Redesigning a nanobody against a DNA-deoxyinosine glycosylase

The starting design is a nanobody that sits mostly on loops of its target, the DNA-deoxyinosine glycosylase of an unclassified Hydrogenophaga.

Target sequence: MSRLLGLAPVLDAHTRVLVLGSFPGAASLRARQYYGHPQNHFWKILGALWQLPLPAMAYAERVAVLHERGLGVWDVYGACEREGSLDANIRNAEVNDFAWVQRSCPRLEAIAHNGGESFRHAKHTEQLGVPVYKLPSTSPANASWSFDRKFAAWSEVLMRHTGV

Starting nanobody: QVQLQESGGGLVQPGGSLTLSCAASGYPIVFLYMGWFRQAPGKENEGVAAIEGGGSITTYADSVKGRFTISRDNAKDTVYLRMNSLKPEDTAIYYCASINSLILESGSADYWGQGTQVTVSS

Structure prediction before any mutation:
């Protein structure tokens, strides 16, 4: 129905891994914050990995930690039409241009797609010349994966590239 | 943090053109979404145009579509607003901002410039 516009990336010249979702959910758009739904596991996973109380921290502090740890966050779609928050309802999506990331992030080591809708666009991110991973979606819609399974998969990729 | 300074405002006749510039320092703008906002006397701040980091996605307020063009030169850390076919209702202080989304609302802005006055009058 109405055109939705995504969020600005969390990136800098030191980014080593770029995490790409599909498009922000409704809670994230309202808050203008990545992974803002209280039941999304993204911040809980990173908090467990880095042993920081990320879900309880202010968003600006969480973003500072992302930069410090070399983790970038963005989405595959910059704009779309969608009813609700489900990936299945995304229509008329515009895919972000990723070519500039290669030039601007010389320390980039990997792309990690958060979920299957994001991963459908791996051929665009494979052109950046780094390994591309599919990770289990952190969305509450991913009911088939327990927190522990998601944590194990995410930890394997992030520990390989961002260090501890 | 990024610091933003607008320039290029001034007095122009109806139907005229101006190009505003926004010089950024302290942070590379390629990592930032950027926008232009304006506030006319007695009116609320309104979004005018926004552009994503690579320049491929732009948005415009309905009132300026077809007349205004936002662009960026990431090598110079500069954002532009080319304003054609100016009307008296375009009279406002124009602000450059870094934004966390392309939504044309002042709540999306993280850091603001100082503003530059554009006056459209005969």
């Amino acid at each position: 129905m109405s055109r939705l516009l995504g969020l600005a990336p969390v990136l800098d010249a030191h980014t080593r891994v770029l995490v790409l979702g599909s498009f922000p959910g409704a809670a994230s758009l309202r808050a203008r914050q990545y992974y803002g739904h209280p039941q999304n596991h993204f911040w809980k996973i990173l908090g467990a990995l880095w042993q920081l109380p990320l879900p309880a921290m202010a968003y600006a502090e969480r973003v500072a930690v992302l930069h410090e740890r070399g983790l970038g966050v963005w989405d595959v779609y910059g704009a779309c039409e969608r009813e609700g928050s489900l990936d299945a309802n995304i229509r008329n999506a515009e895919v972000n241009d990723f070519a500039w990331v290669q030039r601007s992030c010389p320390r980039l080591e990997a792309i990690a797609h958060n979920g299957g809708e994001s991963f459908r666009h791996a051929k665009h991110t494979e052109q950046l010349g780094v390994p591309v991973y599919k990770l289990p979606s952190t969305s509450p819609a991913n009911a088939s994966w327990s927190f522990d399974r998601k944590f194990a998969a995410w930890s394997e990729v992030l520990m390989r590239h961002t260090g501890v | 943090q990024v610091q933003l300074q607008e320039s290029g405002g001034g007095l122009v006749q109806p139907g005229g053109s101006l190009t505003l510039s926004c010089a950024a320092s302290g942070y590379p703008i390629v990592f930032l979404y950027m926008g232009w906002f304006r506030q006319a006397p007695g009116k609320e701040n309104e979004g005018v145009a926004a552009i994503e980091g690579g320049g491929s996605i732009t948005t415009y307020a309905d009132s300026v579509k077809g007349r205004f063009t936002i662009s960026r030169d990431n090598a110079k850390d500069t954002v532009y607003l080319r304003m054609n076919s100016l009307k008296p209702e375009d009279t406002a202080i124009y602000y450059c901002a870094s934004i966390n989304s392309l939504i044309l609302e002042s709540g999306s802005a993280d850091y603001w410039g100082q503003g530059t006055q554009v006056t459209v009058s005969s």

Residues are numbered sequentially along each chain, without an antibody numbering scheme. The nanobody's CDR1 lies against the target's L7 to A13 stretch, strand residue W74, and helical W100 and S104. CDR2 reaches the target's L5 and G78, while CDR3 runs past L5, L7, A8 and R32.

All structures here are computed, and each change is judged by how a model rates the interface, with nothing measured. Every step makes replacements in the nanobody and is compared with the working design, the best one so far.

1. Problem: What happens when CDR3 receives E105K and S108R?

Solution: The pair is predicted to be strongly harmful, and the starting design stays. The nanobody's E105 forms a salt bridge with the target's R32, which S108 only grazes. The variant has no reliable pose, so its contacts are unknown. Removing the acid and placing positive charges beside an arginine probably turns attraction into repulsion.

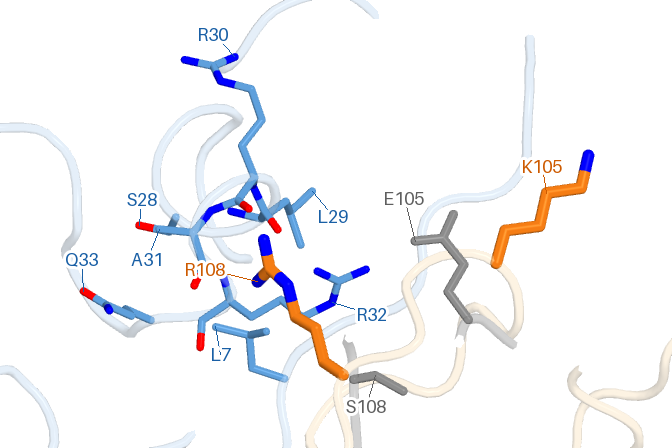
S108R and E105K, overlaid on the earlier pose near the target's R32, with old side chains gray, new ones orange and target residues blue. Throughout, dashed lines are the polar contacts of just the one model drawn; the description keeps to bonds found in a majority of the models.

2. Problem: How does CDR1 respond to V30A with Y33K?

Solution: These replacements are predicted to be very harmful and are dropped. The nanobody's V30 rests on the target's W100, while Y33 lies against L7, A8, P9 and W74 and hydrogen-bonds to W74. No dependable pose remains. Alanine offers less surface, and lysine brings charge to a largely nonpolar patch, so either could be responsible.

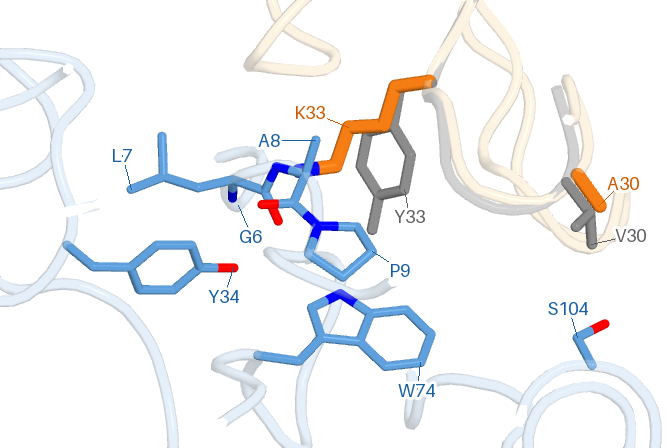
Y33K and V30A, overlaid on the earlier pose beside the target's L7, P9, W74 and S104.

3. Problem: What follows from F31Q in CDR1 and T59F in CDR2?

Solution: The change is predicted to be severely harmful and is set aside. The nanobody's F31 nestles among the target's L11, D12, A13, W100, S104 and C105, and T59 touches L5. The variant cannot be placed with confidence. Glutamine is probably a poor substitute for a nonpolar ring, though the added bulk at 59 may also matter.

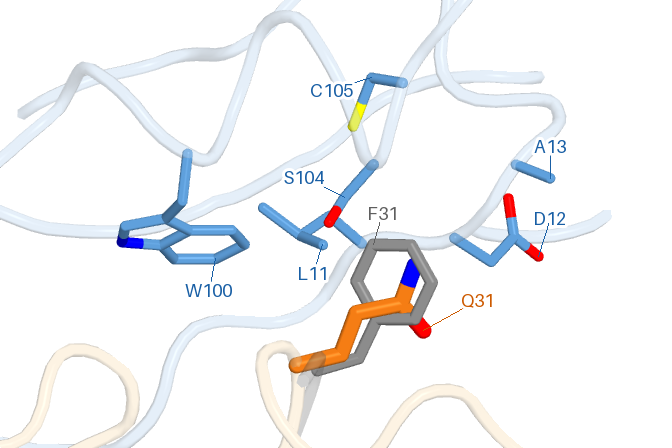
F31Q among the target's L11, A13, W100 and C105.

4. Problem: Suppose F31Y, Y33H and L102N are made together. What is the effect?

Solution: All three are rejected, as the combination is predicted to be strongly harmful. The CDR1 positions remain aromatic, but 31 gains a hydroxyl and 33 has a smaller ring. The nanobody's L102, which leans on the target's L5, becomes polar. With no trustworthy pose, we cannot tell which change costs most.

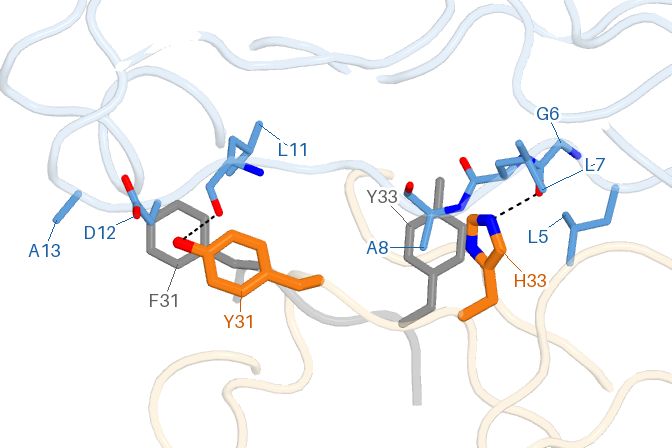
F31Y and Y33H along the target's L5 to A8 and L11 to A13.

5. Problem: Where do Y33A and S108N leave the design?

Solution: They are predicted to be very harmful, so neither is kept. Alanine lacks both the ring that covers the target's L7 to P9 and the hydroxyl available to bond with W74. That seems a greater loss than altering S108, which only skims the target's R32, but the model finds no clear pose to check.

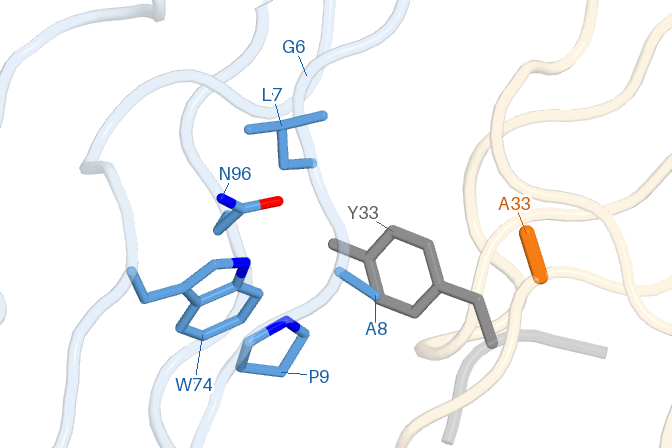
Y33A facing the target's L7, A8, P9 and W74.

6. Problem: What about Y33Q, I103L and E105D?

Solution: This set is predicted to be highly harmful and is discarded, with no settled pose. Glutamine can hydrogen-bond but lacks tyrosine's broad face. Leucine reshapes the side chain that I103 presents to the target's L5, and aspartate keeps the charge of E105 with less reach toward R32. Their separate costs are unknown.

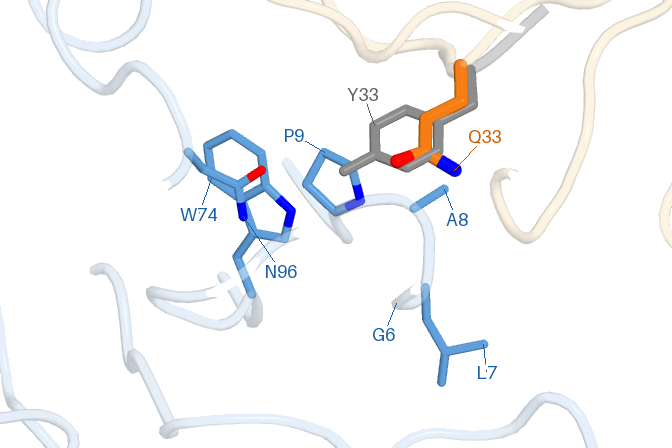
Y33Q near the target's A8, P9 and W74.

7. Problem: How do F31T, N100L and L102G fare?

Solution: Together they are predicted to be severely harmful, and the starting design remains. Threonine would underfill the space F31 occupies, and glycine removes the side chain touching the target's L5. The nanobody's N100 lies against the target's R32 and shares a backbone hydrogen bond with A8. Leucine could in principle keep that bond, but no reliable pose emerges.

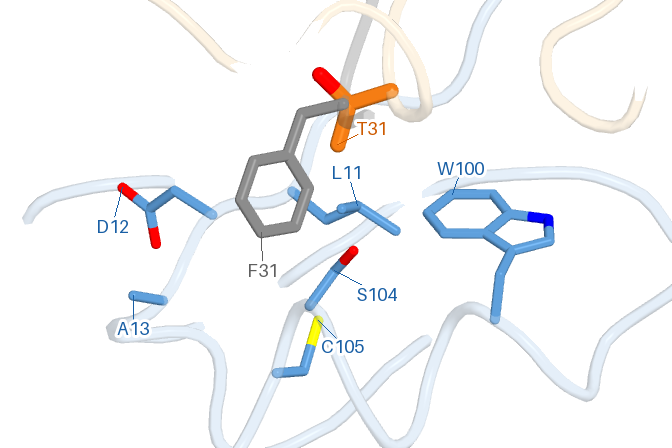
F31T beside the target's L11, W100 and C105.

8. Problem: What do I103V and G107E do in CDR3?

Solution: The pair is predicted to be helpful, and this variant becomes the working design. Valine still rests on the target's L5, as isoleucine does. E107, like the glycine it replaces, only brushes the target's R32. The contacts therefore do not explain the gain, although extra negative charge near an arginine may contribute.

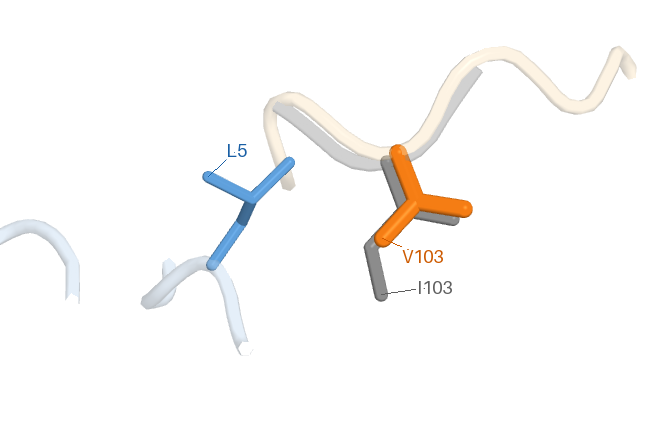
I103V next to the target's L5.

9. Problem: What comes of E52D and G53P in CDR2, with I99L in CDR3?

Solution: The trio is predicted to be helpful and is carried forward. Neither E52 nor G53 has a steady contact, whereas D52 grazes the target's N96 and P53 sits against its W100. Position 99 still only skims the target's A8. Compared with step 8, the nanobody's V30 adds packing on S104, Y33 adds packing on W74, and T58 gains a backbone hydrogen bond to R3. Proline may supply nonpolar surface and stiffen the loop, but its share is not isolated.

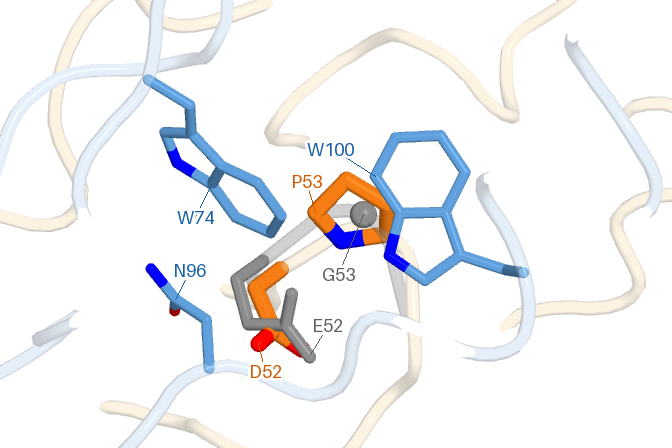
G53P and E52D near the target's W74, N96 and W100.

10. Problem: How does the working design take Y33W and I57K?

Solution: These are predicted to be strongly harmful and are left out. The nanobody's Y33 at this point hydrogen-bonds to the target's L7 backbone as well as W74, and I57 lies against G78. The variant yields no convincing pose. Tryptophan is bulkier and lacks the hydroxyl, so aromaticity alone may not suffice, though the lysine could also be at fault.

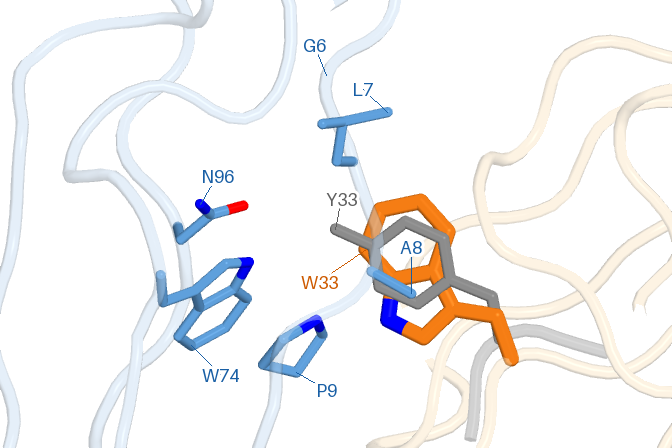
Y33W beside the target's L7, P9 and W74.

11. Problem: What is the result of F31W with P53K?

Solution: The result is predicted to be very harmful, and the working design stands. The nanobody's F31 and P53 both touch the target's W100. A larger ring might crowd that region, while lysine exchanges a compact side chain for a long, charged one. Both are inferences, since the variant's placement is uncertain.

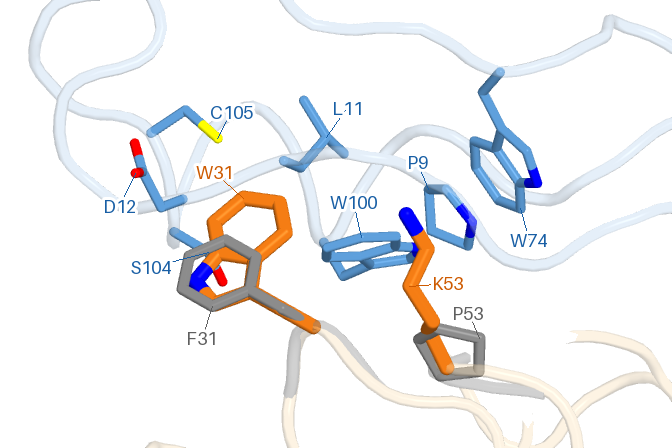
F31W and P53K, overlaid on the earlier pose around the target's P9, L11 and W100.

12. Problem: What if Y27I, F31H and T58S are combined?

Solution: The combination is predicted to be highly harmful and is not adopted. Isoleucine cannot reproduce the side-chain hydrogen bond from the nanobody's Y27 to the target's L11 backbone, and histidine makes position 31 more polar. T58 bonds to the target's R3 through backbone, which serine might preserve. No dependable pose is available to confirm this.

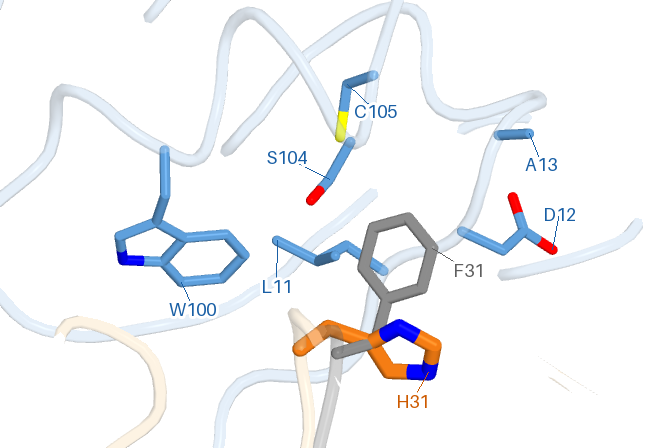
F31H among the target's L11, D12, W100 and S104.

13. Problem: How do V30Y and S101Q affect the interface?

Solution: They are predicted to be severely harmful, and both are dropped. The nanobody's V30 fits against the target's W100 and S104, while S101 lightly touches L5 through A8 and R32. Both side chains grow, and the model no longer settles on a pose. A lack of room is one possible reason.

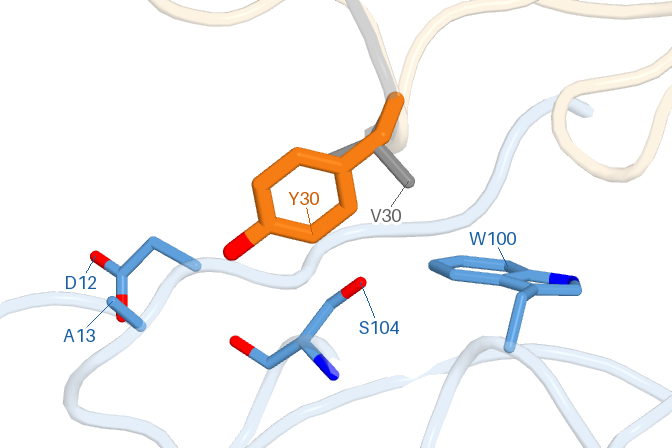
V30Y, overlaid on the earlier pose near the target's A13, W100 and S104.

14. Problem: What do we get from V30S and Y33I?

Solution: The pair is predicted to be harmful and is not kept. S30 only brushes the target's W100 and S104, where valine packs. I33 rests on the target's A8 but loses tyrosine's packing on L7, P9 and W74 and its hydrogen bonds. The nanobody's F31 also loses its packing on A13. Its P53 gains contact with the target's P9, S101 with L7, and L102 a backbone hydrogen bond with G6, but these apparently do not compensate.

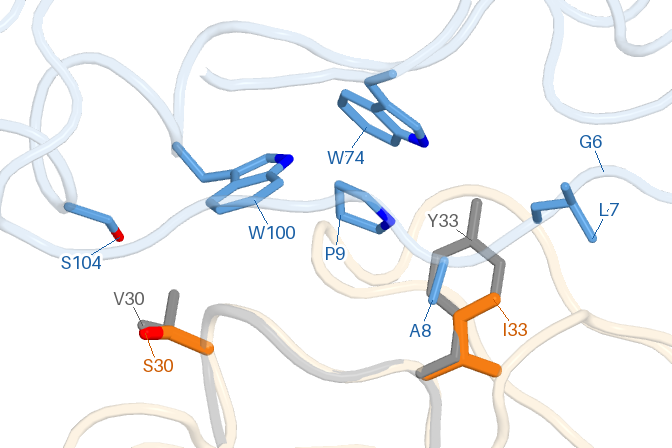
Y33I and V30S facing the target's A8, W74, W100 and S104.

15. Problem: What happens with P53N and G54P in CDR2?

Solution: These replacements are predicted to be helpful and enter the working design. N53 keeps proline's contact with the target's W100 and adds P9. P54 lies firmly against the target's D97 and W100, which glycine only grazes. The broader coverage seems to outweigh losing the nanobody's Y33 packing on W74 and its T58 bond to R3. Position 53 evidently need not be proline when 54 is.

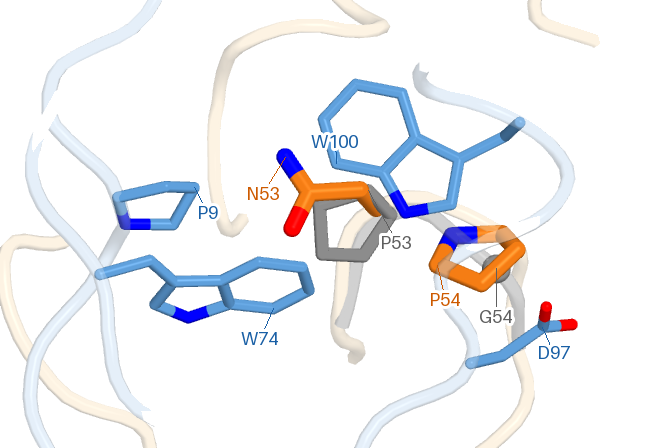
P53N and G54P beside the target's P9, D97 and W100.

16. Problem: How does the design respond to F31A and S101K?

Solution: The change is predicted to be strongly harmful and is rejected, with no credible pose. Alanine would leave a gap between the target's L11 and W100, where the phenyl ring sits. Lysine at the nanobody's position 101 adds length and positive charge near the target's R32. Either could disrupt the fit.

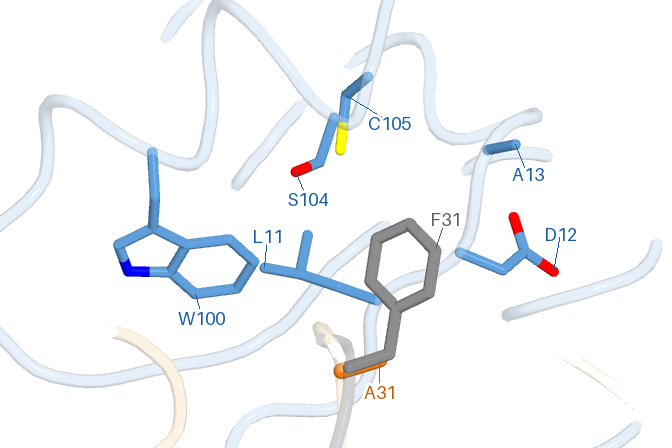
F31A, overlaid on the earlier pose among the target's L11, W100 and C105.

17. Problem: What follows from N53D, I57L and L102T?

Solution: The set is predicted to be very harmful, so the working design is unchanged. Aspartate puts a charge against the target's P9 and W100, leucine alters the shape meeting G78, and threonine offers L5 less nonpolar surface. Without a reliable pose, these possible costs cannot be separated.

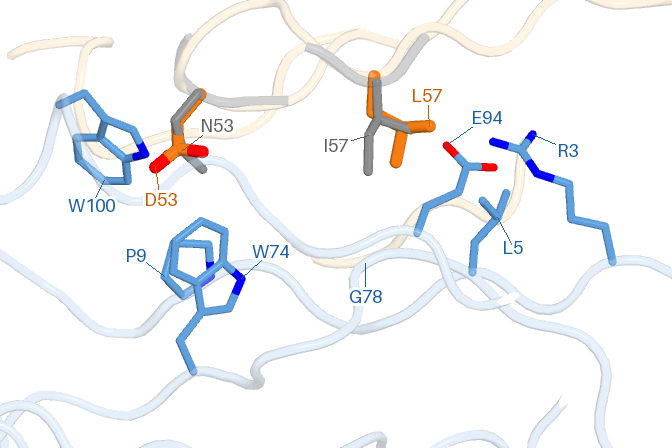
N53D and I57L, overlaid on the earlier pose near the target's P9, G78 and W100.

The best design overall comes from step 15 and carries E52D, G53N, G54P, I99L, I103V and G107E. Its interface is modelled with confidence and is predicted to be far better than the starting one.

Final nanobody: QVQLQESGGGLVQPGGSLTLSCAASGYPIVFLYMGWFRQAPGKENEGVAAIDNPGSITTYADSVKGRFTISRDNAKDTVYLRMNSLKPEDTAIYYCASLNSLVLESESADYWGQGTQVTVSS

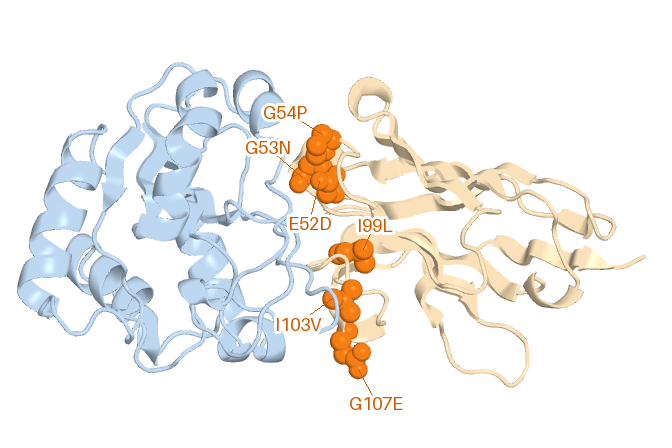
The whole final complex, with the target pale blue, the nanobody pale orange and side chains that differ from the start as orange spheres.

What does this target want from a binder? In CDR1, the predictions favor phenylalanine at 31 among the target's L11, A13 and W100, and tyrosine at 33 across L7 to P9, hydrogen-bonded to W74. Every variant replacing either fares worse, even with another aromatic, though always alongside other replacements. The nanobody's V30 supplies compact nonpolar contact with W100 and S104, and Y27 bonds to the L11 backbone.

In CDR2, the predictions favor uncharged N53 and P54 against the target's W100, with I57 on G78. The target's L5 suits the nonpolar surfaces of the nanobody's T59, L102 and V103. The target's R32 suits acidic and polar partners in CDR3: E105 makes the salt bridge, E107 now packs against it, and N100 and S108 hydrogen-bond to it, with N100 also pairing with the A8 backbone.

The predictions argue against positive charge near the target's R32, charge at the nanobody's position 53, long side chains at 101, and trading the nonpolar contacts at 30 and 102 for smaller or polar ones.